User: The target is ribonuclease VapC from Deinococci.

Target sequence: MLTDSVSVLADTSGVLALLDKSDPAHEAAKTYLQTLIVPSTILCEVDYLASKRFGSLSARRFLASLISGRVALLNAELRDLELTYQLMERYADAEIGFVDASLIALAEHHGIRRVLTLDRRHFHFVAAPSLGYLELLP

Starting binder: MRFPEDLSDEELKREYRIYRREWERAVARLDRIMFDGDDDDDDELFQEAFALSRELRAFKRVFYARHQ

This is the structural model for those sequences.
């Protein structure tokens, strides 16, 4: 069996583009579905924003995509939260928040170099300790 | 009893491949609902996909426990 993929972590903006057919980035975001991994640390934010923008059915469909296994879920553990804290402290001047720092921590600990995001500002100033700056998609 | 723990390695691999194929078919049908804006709501299809995903996870768990 050939592996044809490099895993891609999704941030909140990437997931919202997937859920919104009218988003200009929708079709580009969909090309990464087969290798997409959603951090557990973004779930509440996705639920809140998807419900608010698109309605509760869209938010439930996102949850169904995880339950069905169509999109992989990556749970954060305490060691991920420790690195998250260290990143927030190290990059305090950039005011990196928990959600973005946790995504970078999970990327670092799992060797995932690629992020699906529409909000590149969050990732220009913060590097993963070993991986360096992550590759931002689409 | 036909629990995954009772299967040989070859039986596990075979069942995994069968369930994986069925799961791929179910998920392909769901993609239109989940990501393409199709208004259909097919609860039986979601439940089928959920059940297949649970079985695939169980097969993997047993296999990896044997081959750590």
């Amino acid at each position: 069996m050939l592996t044809d993929s490099v895993s891609v972590l999704a941030d909140t903006s990437g997931v919202l583009a997937l859920l919104d057919k009218s988003d200009p980035a929708h079709e580009a975001a969909k090309t990464y579905l087969q290798t997409l991994i959603v951090p557990s640390t973004i779930l509440c934010e996705v639920d809140y924003l998807a419900s608010k923008r698109f309605g509760s059915l869209s938010a439930r469909r996102f949850l169904a995509s995880l339950i069905s296994g169509r999109v992989a879920l990556l749970n954060a553990e305490l060691r991920d939260l420790e690195l998250t804290y260290q990143l927030m402290e190290r990059y305090a001047d950039a005011e990196i928040g928990f959600v973005d720092a946790s995504l970078i921590a999970l990327a670092e600990h799992h060797g995932i170099r690629r992020v699906l995001t529409l909000d590149r500002r969050h990732f220009h100033f913060v590097a993963a300790p070993s991986l360096g700056y992550l590759e931002l998609l689409p | 009893m036909r629990f995954p723990e009772d299967l040989s390695d070859e039986e596990l691999k075979r069942e995994y491949r069968i369930y994986r194929r069925e799961w791929e078919r179910a998920v392909a049908r769901l993609d239109r609902i989940m990501f393409d804006g199709d208004d259909d709501d097919d609860d039986e299809l979601f439940q089928e996909a959920f059940a297949l995903s649970r079985e695939l996870r169980a097969f993997k768990r047993v296999f990896y426990a044997r081959h750590q």

Advisor: All structures and binding effects discussed here come from computation rather than measurement.

User: The first step changes the binder's second helix. S53 hydrogen-bonds to the backbone of target I67 and rests against target S68, while K60 has no lasting contact. What would you expect from S53->G with K60->Q?

Advisor: Expect weaker binding, likely. G53 loses the hydrogen bond and only grazes target S68, and Q60 makes no steady contact. Glycine lacks a hydroxyl and favors helices less, but this pair cannot separate the two substitutions. The starting design remains the incumbent.

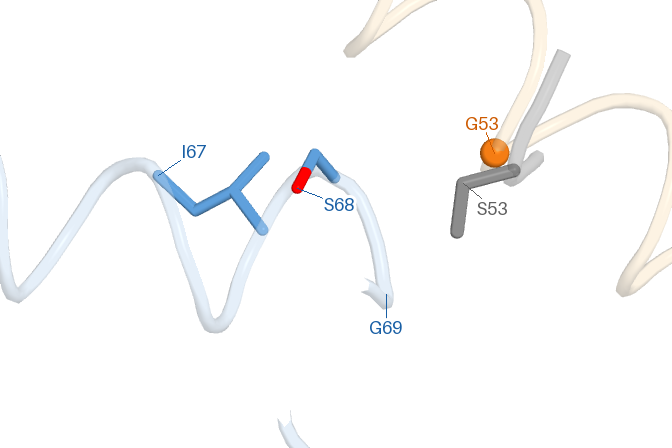
S53->G near target I67, S68 and G69, with the old side chain gray, the new one orange and target residues blue. Dashes in these pictures mark polar contacts in a single prediction; the text follows the consensus of the predictions, so the two can differ.

User: Binder L30, in the first helix, has no steady target contact. If we swap in L30->W, does the binder hold on any differently?

Advisor: Yes, its predicted hold is far weaker. W30 meets target A64, S65, S68 and R70, but binder M34 shifts from target S65 and R70 to R61, and binder I33 loses its backbone hydrogen bond to R61. The large ring probably displaces its neighbors. The incumbent stays.

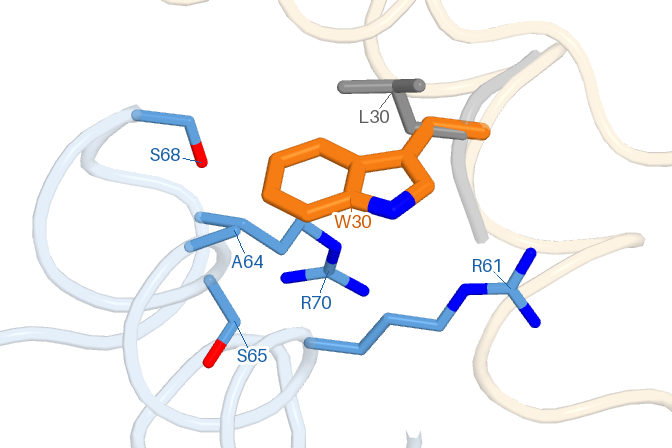
L30->W with target R61, A64, S65, S68 and R70.

User: Binder D38, in the loop, makes a backbone hydrogen bond with target R61. Is D38->E enhancing, neutral or detrimental for affinity?

Advisor: Neutral, in the model. E38 keeps both the charge and the bond, so side-chain length seems to matter little. It is not adopted.

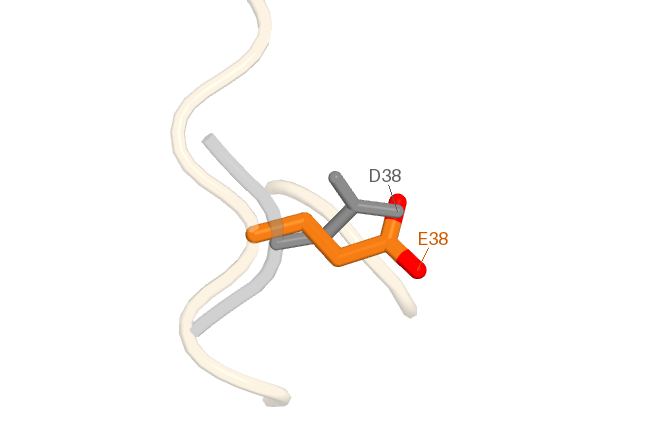
D38->E, with no target residue close enough to draw.

User: Binder A49, in the second helix, just brushes target S68. Say I introduce A49->V. What happens to binding?

Advisor: Predicted binding decreases. V49 presses against target S68 and binder W23 reaches target R70, but binder I33 loses its hydrogen bond to target R61. A branched side chain may be too bulky here, and valine suits helices less than alanine. A49 stays.

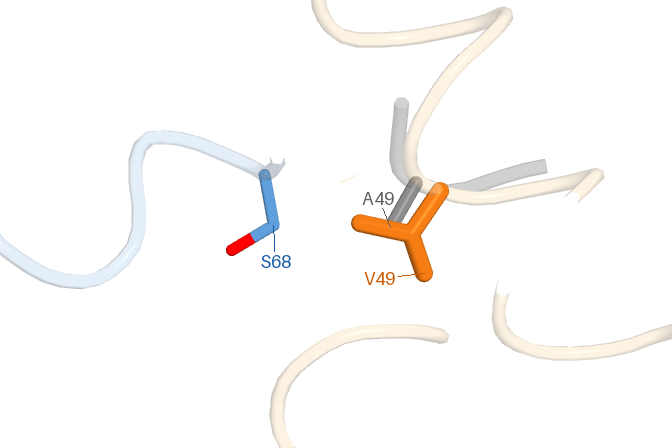
A49->V beside target S68.

User: Binder F63, late in the second helix, makes no lasting target contact. How's binding affected by F63->Y?

Advisor: It isn't, really, in the prediction. Y63 also stays off the target, which probably explains the indifference, although binder D36 gains a backbone hydrogen bond with target K21. The incumbent is unchanged.

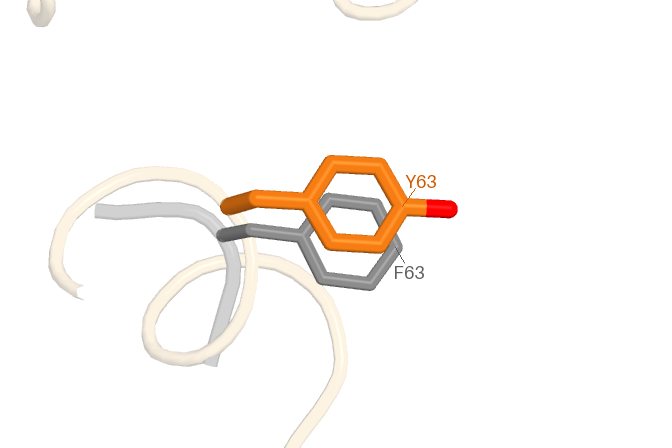
F63->Y, with no target residue within drawing range.

User: Binder M34, in the first helix, lies against target S65 and R70, and binder D38 has its backbone bond with target R61. What would you expect from M34->I with D38->E?

Advisor: Expect stronger binding, probably. I34 sits on target R61 and S65, and binder F35 also reaches S65. E38 only skims R61, and binder I33 loses its bond to that arginine. Since D38->E alone was neutral, isoleucine is the likelier cause, perhaps because it is less flexible than methionine. Both substitutions enter the new incumbent.

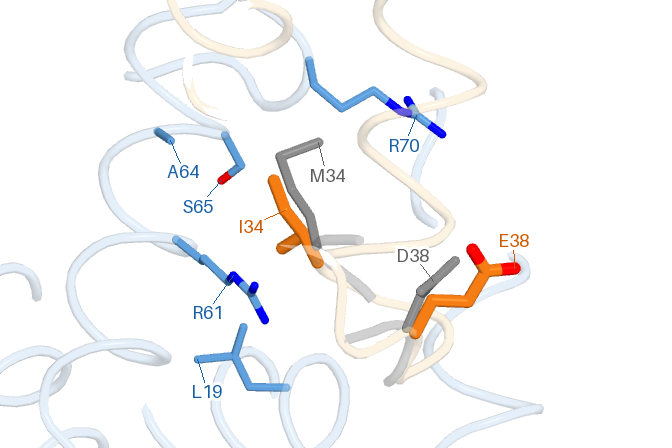
M34->I and D38->E with target L19, R61, A64, S65 and R70.

User: Binder L30 now grazes target S68. With L30->W in this background, does the hold change?

Advisor: Yes, the modelled hold weakens greatly. W30 contacts target A64, S65 and S68. Binder F46 reaches target R61 and binder R57 hydrogen-bonds to the backbone of target I67, while binder F35 leaves target S65. The added contacts may reflect a binder forced to shift around the ring. L30 stays.

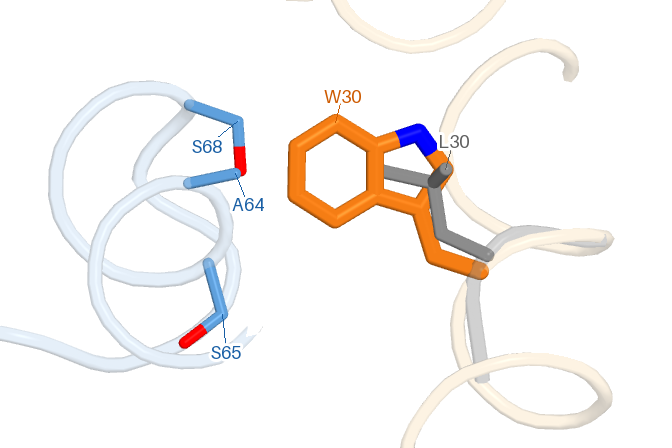
L30->W with target A64, S65 and S68.

User: In the loop, binder D36 forms a salt bridge with target K30 and a backbone hydrogen bond with target K21. How would you classify D36->E?

Advisor: Neutral for predicted affinity. E36 keeps the salt bridge and leans on target K30, but loses the K21 bond and lies near the like charge of target E27. These effects may cancel. The incumbent keeps D36.

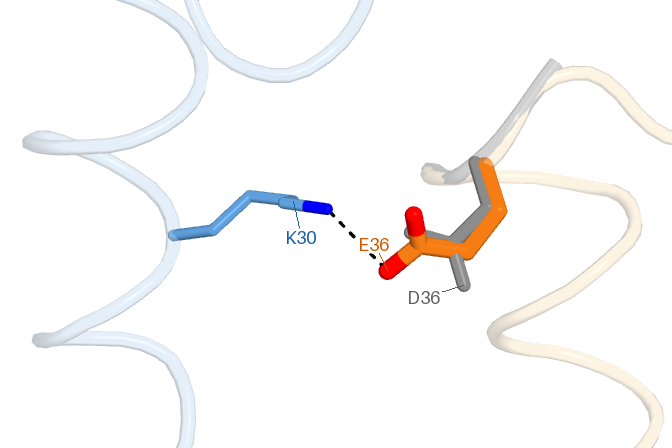
D36->E beside target K30.

User: Another binder loop residue, D41, lightly touches target R61. What happens if I introduce D41->Y?

Advisor: Binding is predicted to decrease. Y41 finds no steady contact, and binder D40 loses a backbone hydrogen bond with target R61. An acidic loop probably complements that positive arginine better. The substitution is dropped.

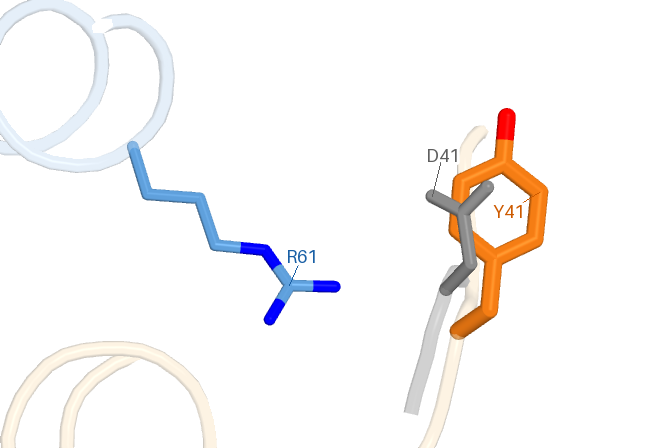
D41->Y near target R61.

User: Binder F35, at the end of the first helix, nestles against target L18, L33 and S65, with a backbone hydrogen bond to target H26. How's binding affected by F35->V?

Advisor: Very negatively, by prediction. V35 keeps the H26 bond and touches target K30 and L33, but no longer reaches L18 or S65. Binder D40 also loses its bond with target R61. Valine is probably too small to cover this leucine patch, so F35 stays.

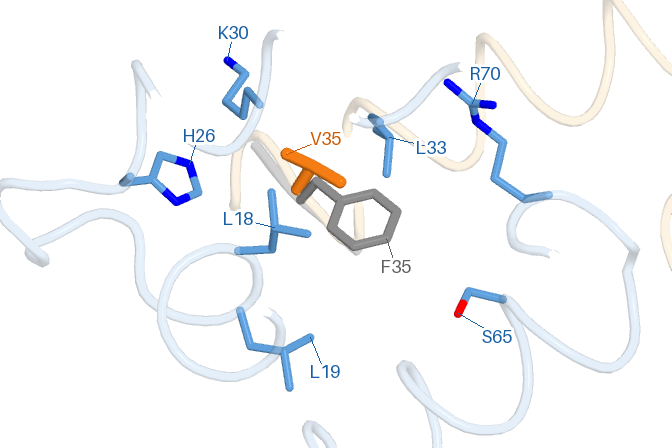
F35->V with target L18, L19, H26, K30, L33, S65 and R70.

User: Binder I34 rests on target R61 and S65. What would you expect from I34->P?

Advisor: Expect much weaker binding. P34 merely brushes target K21. Binder D31 stops packing against target R70, binder I33 comes off target R61, and binder F35 loses its bond with target H26. New backbone bonds from binder L30 and I33 to target R70, and a contact between F35 and target L19, don't compensate. Proline lacks the amide hydrogen a helix needs and likely distorts this segment. I34 is retained.

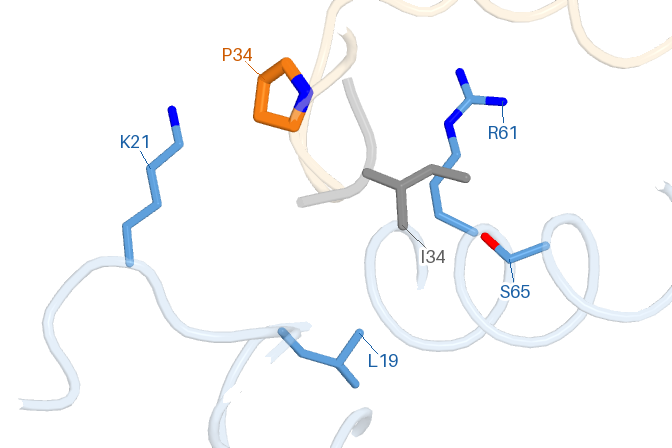
I34->P with target L19, K21, R61 and S65.

User: Binder V27, in the first helix, lies against target R70. If we swap in V27->F, does the binder hold on differently?

Advisor: Yes, it is predicted to hold on better. F27 also lies on R70, and an aromatic face may suit arginine's flat, charged tip. Binder I33 and E38 regain backbone bonds with target R61, and binder F35 trades target S65 for L19. Binder D40 and S53 lose hydrogen bonds to target R61 and S68, respectively. This becomes the incumbent.

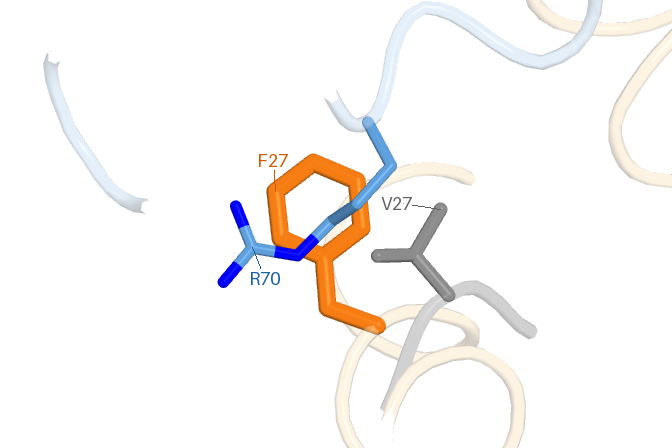
V27->F beside target R70.

User: Q68, the binder's last residue, has no steady target contact. Is Q68->A enhancing, neutral or detrimental?

Advisor: Neutral, as computed. A68 makes no lasting contact either, so this tail likely contributes little. The incumbent stands.

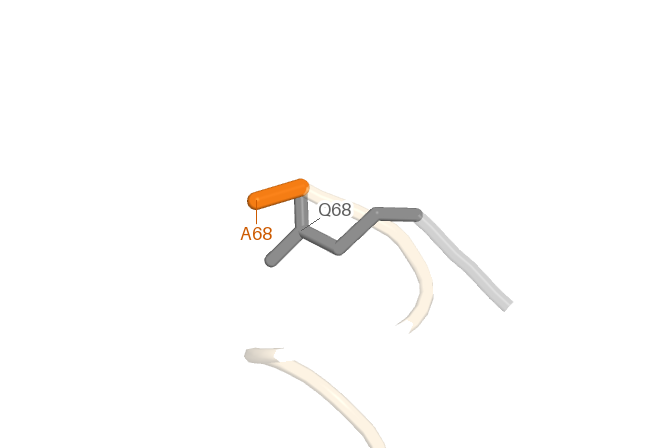
Q68->A, with no target residue near enough to show.

User: Binder I34 still sits on target R61 and S65. What happens with I34->F?

Advisor: Predicted binding increases. F34 keeps both contacts and adds target A64 and R70. Its broad, rigid ring plausibly covers the small alanine and serine while reaching the arginines on either side. F34 joins the incumbent.

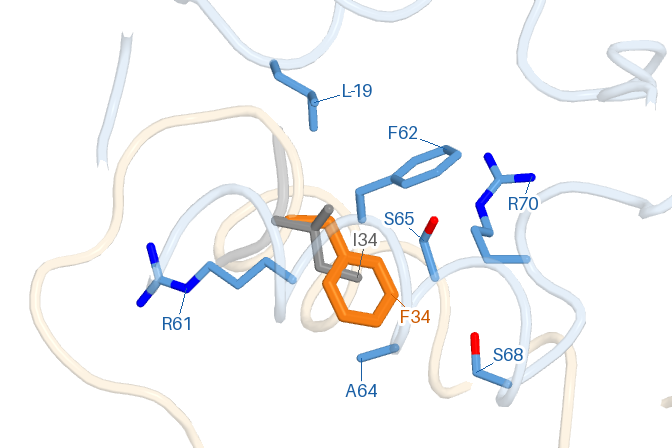
I34->F with target L19, R61, F62, A64, S65, S68 and R70.

User: Binder L30 skims target S68, and binder F63 has no lasting contact. How's binding affected by L30->W together with F63->Y?

Advisor: Very negatively, in the prediction. The model cannot place this binder reliably, so its contacts can't be read. Tryptophan is the likely cause, since it did badly twice alone while F63->Y was neutral. Neither is kept.

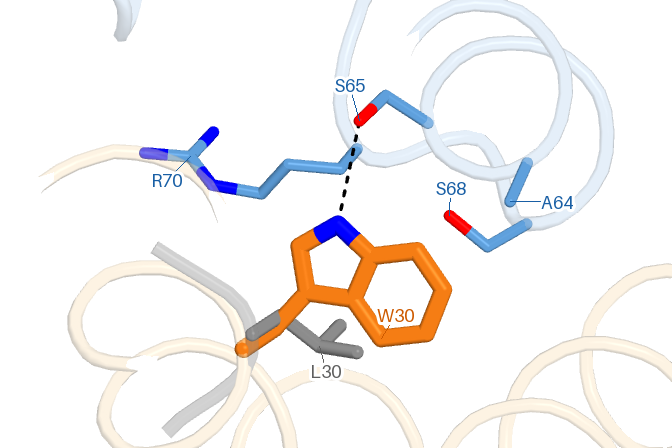
L30->W with target A64, S65, S68 and R70.

User: Binder F50, in the second helix, covers target A64, I67 and S68. What would you expect from F50->M?

Advisor: Expect far weaker binding. M50 touches only I67. Binder S53 loses its hydrogen bond to target I67, and binder D41 loses the salt bridge it now has with target R61. Binder F34 slips off R61 and meets target S68, while binder F35 reaches target S65. The ring probably supplies a broad support that a slender chain cannot. F50 stays.

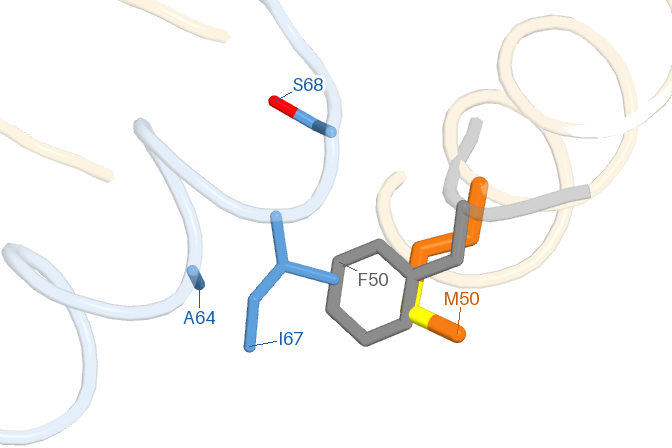
F50->M with target A64, I67 and S68.

User: Binder F34 spans target R61, A64, S65 and R70. With F34->M, does the hold change?

Advisor: Yes, the predicted hold weakens. M34 touches the same residues, so its contacts alone don't explain the drop, though binder D41 loses its salt bridge with target R61. Methionine's flexibility may be a cost, consistent with isoleucine's earlier apparent advantage. The incumbent keeps F34.

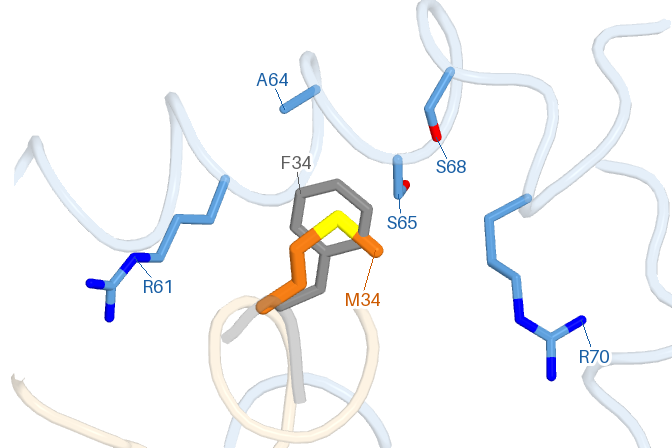
F34->M with target R61, A64, S65, S68 and R70.

User: Which design is best overall, and what does this target want?

Advisor: The best carries V27->F, M34->F (by way of isoleucine) and D38->E. It has a confidently modelled interface and is predicted to bind far better than the start.

Final binder: MRFPEDLSDEELKREYRIYRREWERAFARLDRIFFDGEDDDDDELFQEAFALSRELRAFKRVFYARHQ

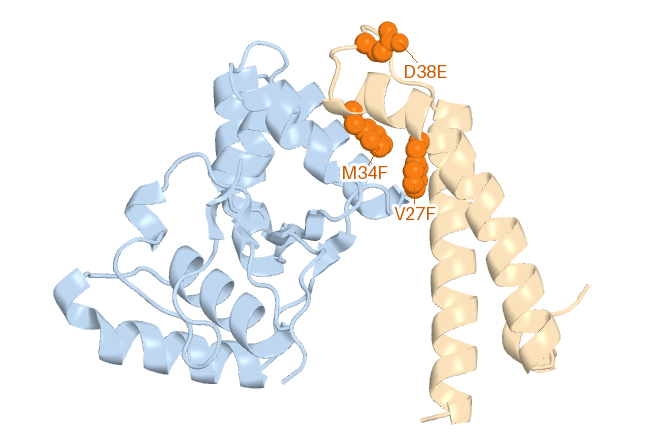
The whole final complex, with the target pale blue, the binder pale orange and side chains that differ from the start as orange spheres.

The predictions favor aromatic rings at the binder's main contact positions: F27 on target R70, F34 across target R61, A64, S65 and R70, F35 on target L18, L19 and L33, and F50 on target A64, I67 and S68. Binder W23, I33 and F46 also contact the target, but were never varied.

Around these, the favored design has polar partners. Binder D31, D36 and D41 form salt bridges with target R70, K30 and R61, respectively, and binder S53 hydrogen-bonds to the backbone of target I67. Either acid serves at binder positions 36 and 38.

The predictions argue against tryptophan at binder position 30, valine at 49, proline or methionine at 34, tyrosine in place of the acid at 41, and smaller side chains at 35 or 50. Bulk appears to help where it improves an existing fit, and to hurt where it shifts neighboring residues off the target.